# Mutating a minibinder against an extensin-like domain

An arginine projecting from a helix, beside a patch of phenylalanines and valines, marked the site studied on the extensin-like C-terminal domain-containing protein from Sphingomonadales. An 82-residue minibinder laid its first helix across this surface and paired its fifth strand with the target's N-terminal strand.

Target sequence: MGNAVDVAAFVLADGRKISVLGDWTGGTAEEREFLRTVHRSACRRFTTVLGPDYNSAHANHFHFDMGGKSFCR

Starting binder: RRFTLDIRYDPELGRAIVNFTGASGVAPNVLRRIERLALVLFDVPRSDATVDVDLLSPSRARLVRTFDDPDLPPITIDVRLQ

Folding the sequences together gives this model.
């Protein structure tokens, strides 16, 4: 009921795009760490966080939800 | 519809302080989600910043984070509001 946000990509000032689909696994070390840092921060700030390691339906985005059970995957 | 968050780290409190500008009339559950998302971004990297928010539709927003430090590049994200 209006509790969540989905984010698929982050566009940097130089036009470079860090995407969940491409860069969670296939990105450079810096890009992979950026995405993990965002995910880790999200687990501190949202109740439920789902990403690519949760299931294939989340391979291309993060799901951050203020509702439900505490869950960080 | 557009509004701004100003995010500053308060070392005495050990946390970020968020101030909204122009958010009058925006639904509270939208503001809460946007605030939390902005705070997620504040940790990556941690530096005082402004987040410009454009509510493009009832289900979509665009956030542009710009650091006070001009040497730190801004970041843009498109967000689906569920």
């Amino acid at each position: 009921m209006g509790n969540a946000v989905d984010v698929a990509a982050f566009v940097l000032a130089d036009g470079r795009k860090i995407s969940v689909l491409g860069d969670w696994t296939g990105g450079t070390a810096e890009e992979r760490e950026f995405l993990r840092t965002v995910h880790r921060s999200a687990c501190r700030r949202f109740t439920t966080v789902l990403g690519p390691d949760y299931n294939s339906a989340h391979a291309n985005h993060f799901h951050f939800d203020m509702g439900g059970k505490s869950f960080c995957r | 519809r557009r509004f701004t968050l100003d995010i500053r780290y308060d070392p005495e409190l050990g946390r970020a302080i968020v101030n909204f500008t122009g958010a009058s009339g925006v639904a509270p559950n939208v503001l809460r989600r946007i605030e939390r998302l902005a705070l997620v971004l504040f940790d990556v990297p941690r530096s005082d910043a402004t987040v410009d928010v454009d509510l493009l539709s009832p289900s979509r927003a665009r956030l542009v984070r710009t650091f006070d430090d001009p040497d730190l590049p801004p970041i843009t994200i498109d967000v689906r509001l569920q």

All structures were modeled, and every effect on binding was predicted rather than measured. Each design was made from the best so far, the incumbent, and its mutations were kept only if it did better.

## I75L/L81I

On the binder's fifth strand, I75 rested against target F10, L12 and F34, while L81 grazed A4 and V5. The predicted effect of I75L/L81I on binding was neutral. L75 kept only F10 and I81 brushed A4, suggesting that the other contacts were dispensable.

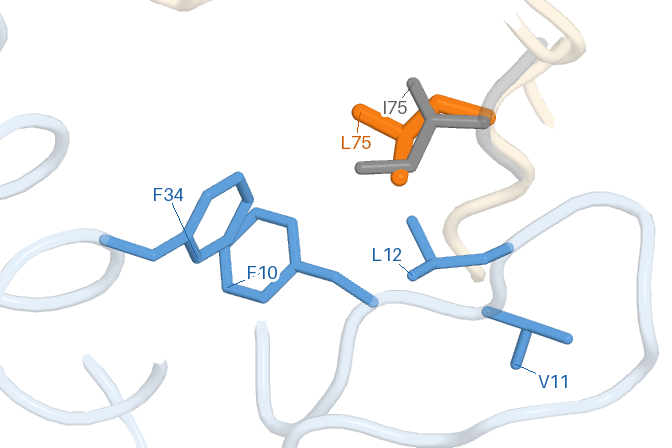
I75L near target F10, V11, L12 and F34, with the old side chain gray, the new orange and target residues blue. These views use one predicted model apiece and draw its polar contacts as dashes; the discussion ignores those that don't recur across predictions.

## L39W/D43T

Binder L39 lay against target R45, while D43 hydrogen-bonded to S41 and formed salt bridges with R44 and R45. Against the incumbent, L39W/D43T was computed to be roughly equivalent. W39 still met R45, and T43 kept the hydrogen bond without the salt bridges, which either added little or were offset by the tryptophan.

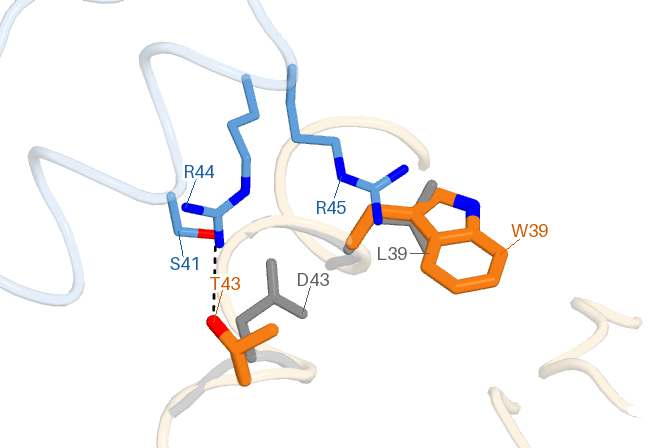
D43T and L39W beside target S41, R44 and R45.

## R32I

Binder R32 leaned on target M66. Grafting R32I onto the incumbent left its modeled grip essentially unchanged. Isoleucine also reached M66, so this contact probably depended on aliphatic carbons more than on charge.

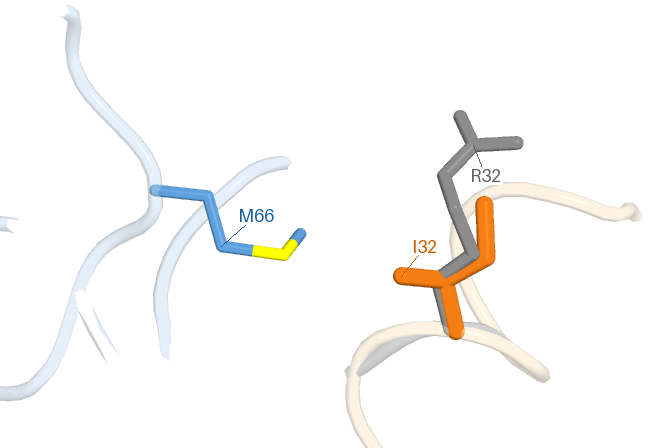
R32I beside target M66.

## L39V/V79L

Binder L39 touched target R45, and V79 touched V5. With L39V/V79L, the predicted hold was neither tighter nor looser. V39 retained R45, whereas L79 only skimmed D6 and V7, implying that its former contact with V5 mattered little.

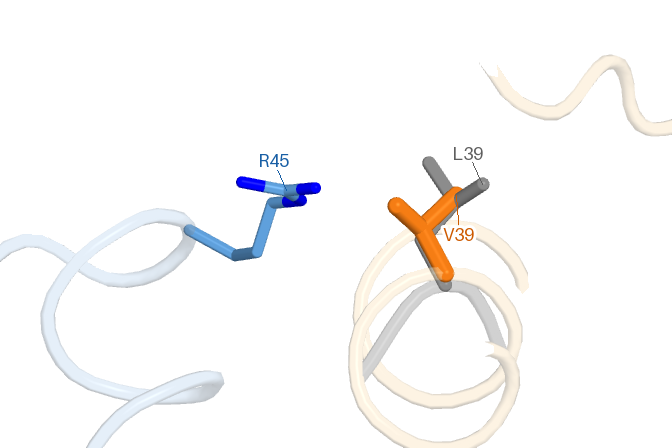
L39V beside target R45.

## R33Q/L39Q

Binder R33 stretched across target G2, N3, A4, V5 and M66, hydrogen-bonding to the G2 and A4 backbone; L39 met R45. Once R33Q/L39Q was in the sequence, predicted affinity was far lower. Q33 kept the hydrogen bonds but no longer lay against A4, V5 or M66, and binder N29, R32 and L37 also lost contacts. Q39 stayed on R45 and added a backbone hydrogen bond, making the shortened side chain at 33 the likelier cause.

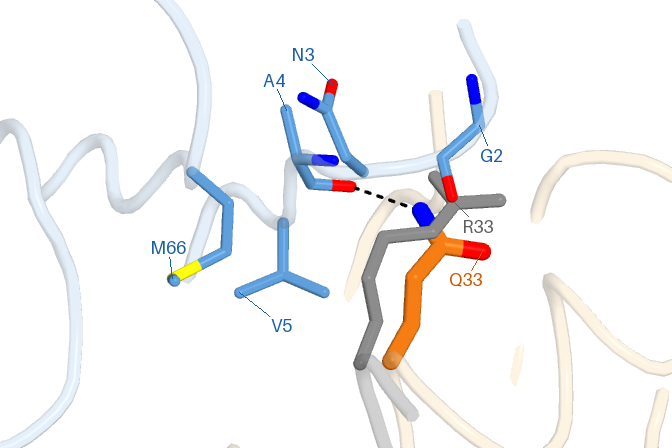
R33Q among target G2, N3, A4, V5 and M66.

## L41M/P74D

Binder L41 contacted target F10, while P74, in a loop, touched A13 and shared a backbone hydrogen bond with it. Here L41M/P74D raised predicted binding, and the design became the incumbent. M41 kept F10, D74 kept only the hydrogen bond, and binder P73 gained target L12. An unfavorable approach between binder R46 and target R45 also disappeared. Either shift may have helped, and neither mutation was tested alone.

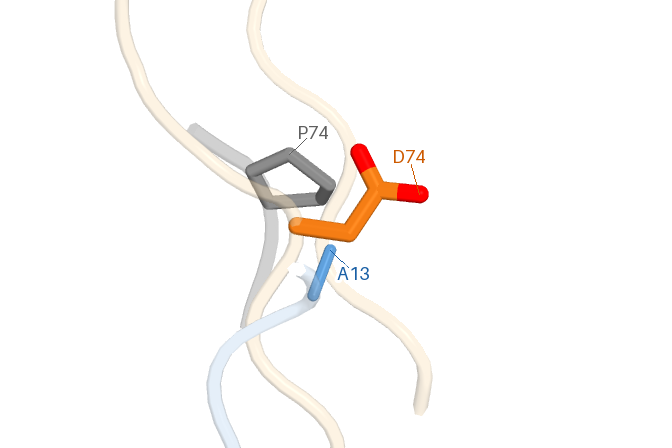
P74D beside target A13.

## R33Q/L39A

In the new incumbent, binder R33 still spanned target G2 through V5 and M66, and L39 adjoined R45. The computed effect of R33Q/L39A was strongly detrimental. Q33 retained only N3, V5 and the bond to A4, while A39 kept just a backbone bond to R45. Binder N29, R32 and L37 again lost contacts, pointing toward the shared R33Q without isolating it.

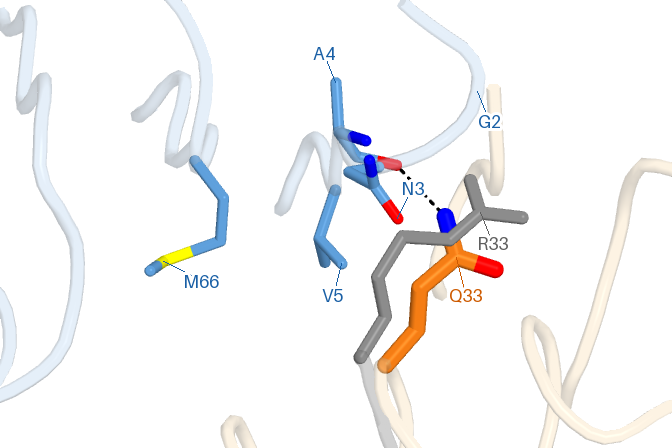
R33Q against target G2 through V5 and M66.

## Q82N

The binder's terminal Q82 paired with the backbone of target N3 and A4, lay against A4 and D6, and hydrogen-bonded to D6. Compared with the incumbent, Q82N was predicted to bind about equally. Asparagine gave up the packing but preserved the hydrogen bonds, which apparently sufficed.

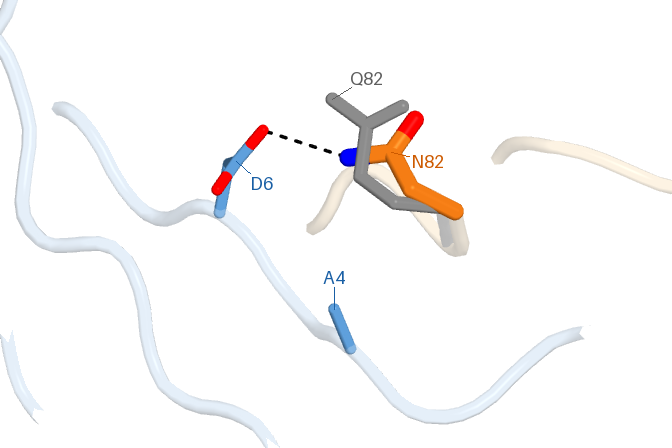
Q82N beside target A4 and D6.

## N29T

Binder N29 hydrogen-bonded to the backbone of target G2. Adding N29T to the incumbent left its expected grip much as it was. Threonine made the same bond, suggesting that another small polar residue could serve.

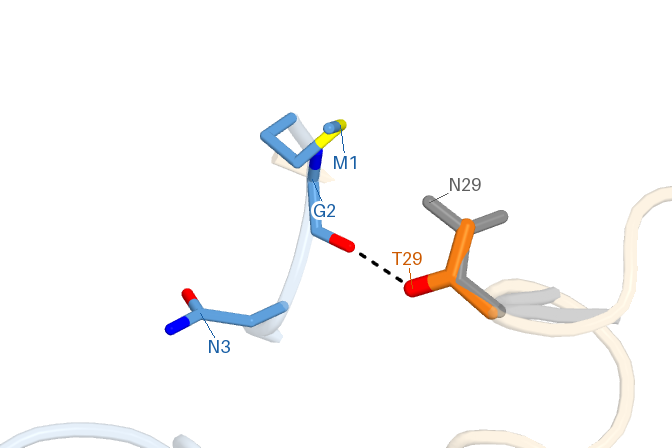
N29T near target M1, G2 and N3.

## L39R

Binder L39 met target R45 through packing and a backbone hydrogen bond. The change to arginine neither tightened nor loosened the modeled hold. Both contacts survived despite the like charges, consistent with a position that demanded little of its side chain.

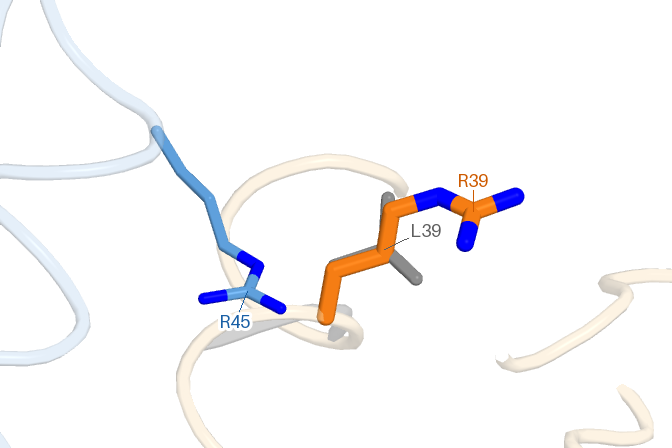
L39R beside target R45.

## N29Q/I77L

Binder N29 bonded to target G2, and I77 sat against V7 and F10. With N29Q/I77L in place, predicted affinity was lower. Q29 lost the bond, L77 kept its partners, and binder P73 left target L12. The longer amide may have fitted poorly, although leucine could also have disturbed the strand.

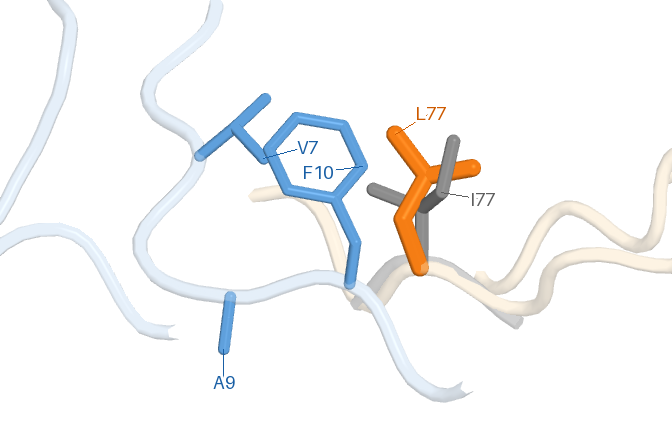
I77L near target V7, A9 and F10.

## P45L

P45, in the binder's first helix, had no steady contact with the target. Here P45L raised computed binding and was carried forward with L41M/P74D. L45 only brushed target F34, but binder M41 now reached that ring, although some contacts elsewhere lapsed. Replacing proline may have relaxed the helix and seated it better on the aromatic patch.

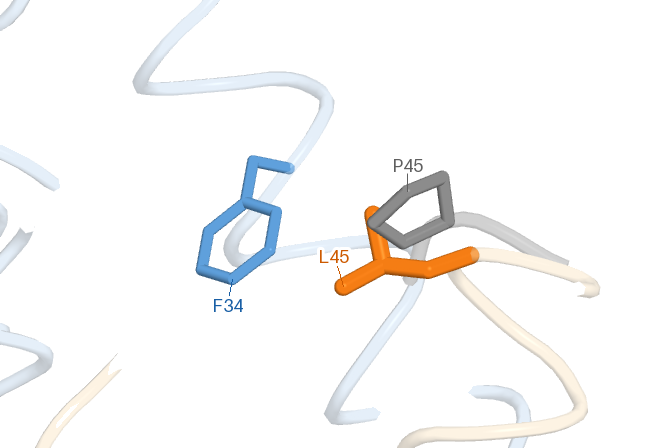
P45L near target F34.

## V44H/Q82W

Binder V44 nestled among target F34, T37 and V38, while Q82 engaged A4 and D6. The predicted effect of V44H/Q82W was severely detrimental. H44 retained only T37, whereas W82 kept its partners and added target N3 and H63. A bulky polar ring in a mostly hydrophobic recess seemed the likelier cause.

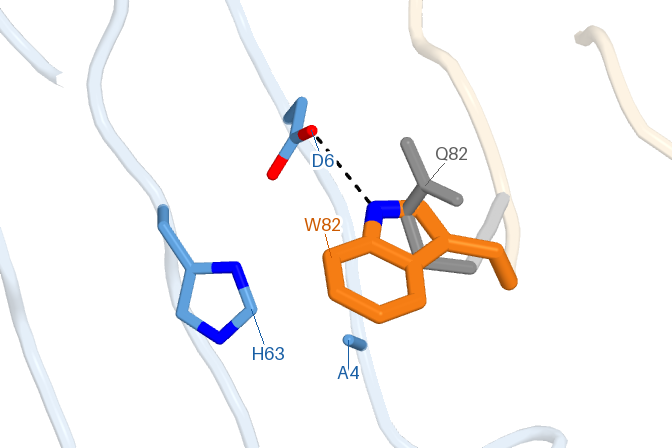
Q82W near target A4, D6 and H63.

## D74E/I75S

Binder D74 paired with the backbone of target A13, and I75 touched F10. Relative to the incumbent, D74E/I75S was predicted to be weaker. E74 lost the backbone bond, S75 moved from F10 to L12, and binder M41 lost target F34. The loop and the start of the strand had probably become less well anchored.

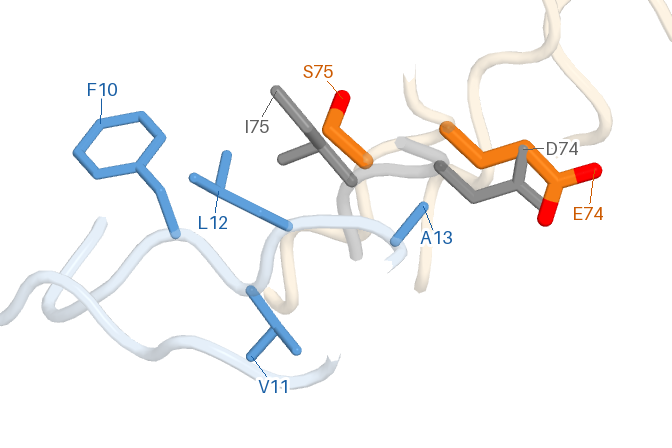
I75S and D74E along target F10, V11, L12 and A13.

## L37I/R80T

Binder L37 contacted target F64, and R80 paired with the D6 backbone. Grafting L37I/R80T onto the incumbent loosened its modeled grip. I37 added target V5 and F46, and T80 kept the pairing, so the contacts at these positions did not explain the decline.

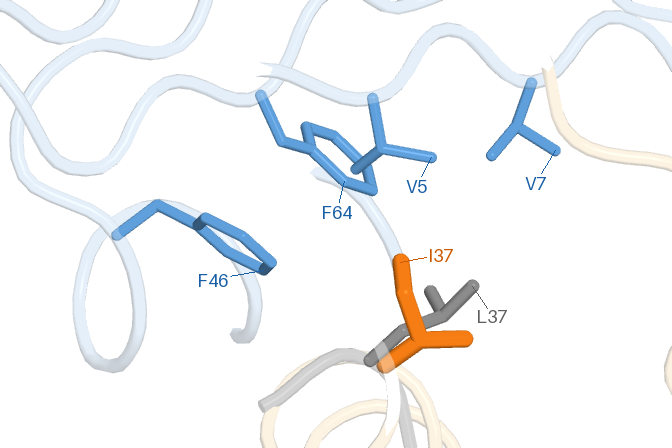
L37I among target V5, V7, F46 and F64.

## V44I

Binder V44 fitted against target F34, T37 and V38. After the change to isoleucine, the predicted hold was far looser. I44 touched the same residues, but binder M41 lost F34. The recess plausibly had no room for an extra carbon, which would also fit the histidine result.

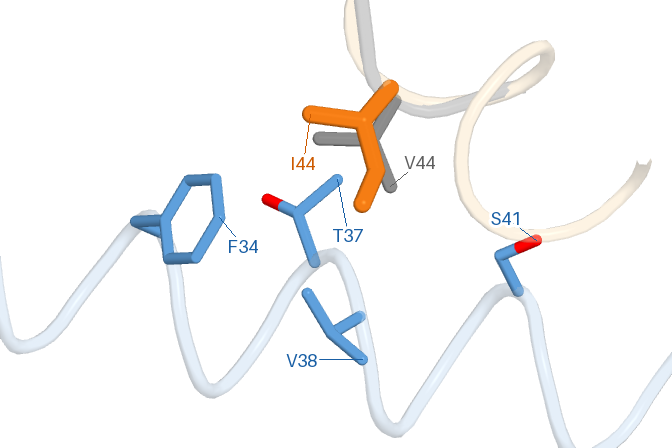
V44I among target F34, T37, V38 and S41.

## R33G/I75T

Binder R33 covered the target's N-terminal segment and M66, and I75 met F10. Once R33G/I75T was introduced, expected affinity was much lower. G33 lost the hydrogen bonds and scarcely reached target V5 and F46, while T75 only grazed V11 and L12. Losing the arginine probably dominated, though both mutations removed contacts.

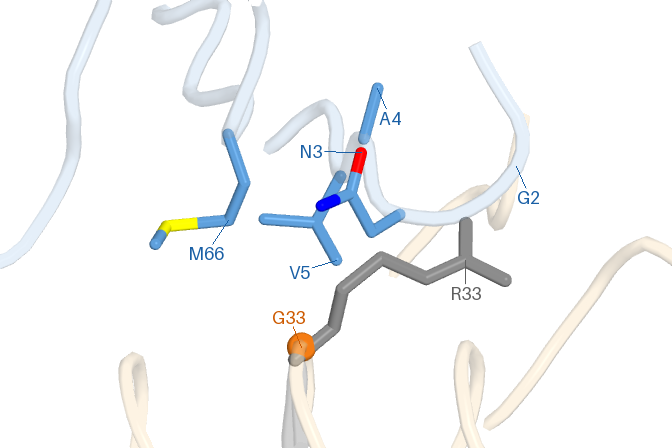
R33G near target G2 through V5 and M66.

## R32V/T76F

Binder R32 touched target M66, and T76 paired with the V11 backbone. Here R32V/T76F sharply lowered predicted binding. Both contacts persisted and F76 added packing against V11, but binder R33 lost M66. The earlier tolerance of R32I cast suspicion on T76F, although valine might itself have unsettled the helix.

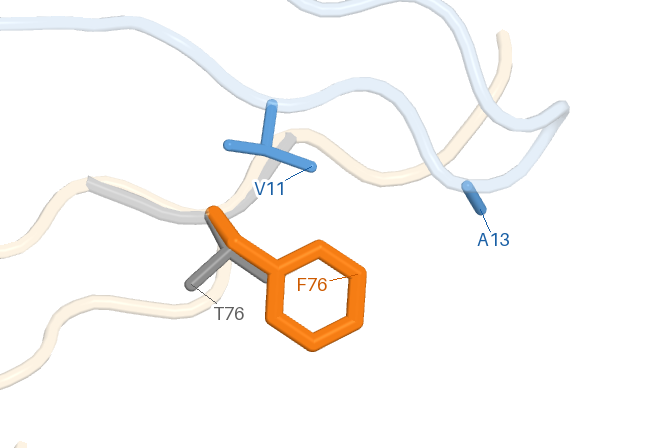
T76F beside target V11 and A13.

## What the target favored

The best design carried L41M/P45L/P74D. It was predicted to bind far better than the start, with a confidently modeled interface.

Final binder: RRFTLDIRYDPELGRAIVNFTGASGVAPNVLRRIERLALVMFDVLRSDATVDVDLLSPSRARLVRTFDDPDLPDITIDVRLQ

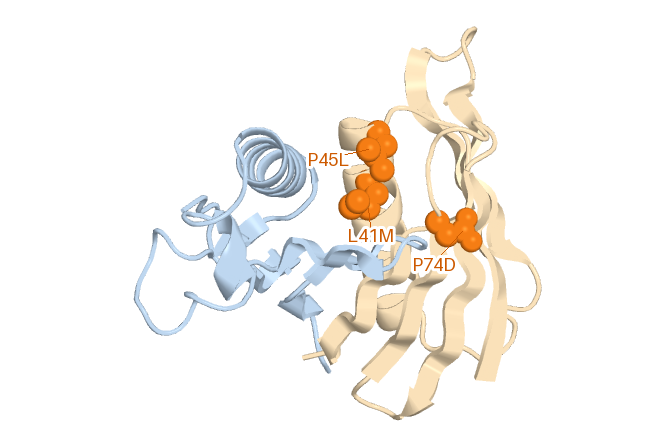
The final complex, with the target pale blue, the binder pale orange and the side chains of L41M/P45L/P74D as orange spheres.

The predictions favored valine at binder position 44, against target F34, T37 and V38, where even isoleucine was costly. They also favored a long arginine at 33, spanning the target's N-terminus and M66, although it was only ever replaced alongside other mutations. Leucine was preferable to proline at 45, and methionine at 41 with aspartate at 74 helped as a pair. Binder R36 and V40 engaged the surface around target R45 and F46 but were never varied.

Along the binder's strand and flanking loops, the models favored keeping backbone pairing at 74, 76, 80 and 82, with aliphatic side chains at 75 and 77 against target F10. Binder position 39 accepted varied chemistry, and N29T, R32I and Q82N were each tolerated. The predictions argued chiefly against enlarging residue 44 or shortening residue 33, and against assuming that added contacts, as in L37I/R80T and R32V/T76F, would bring a tighter hold.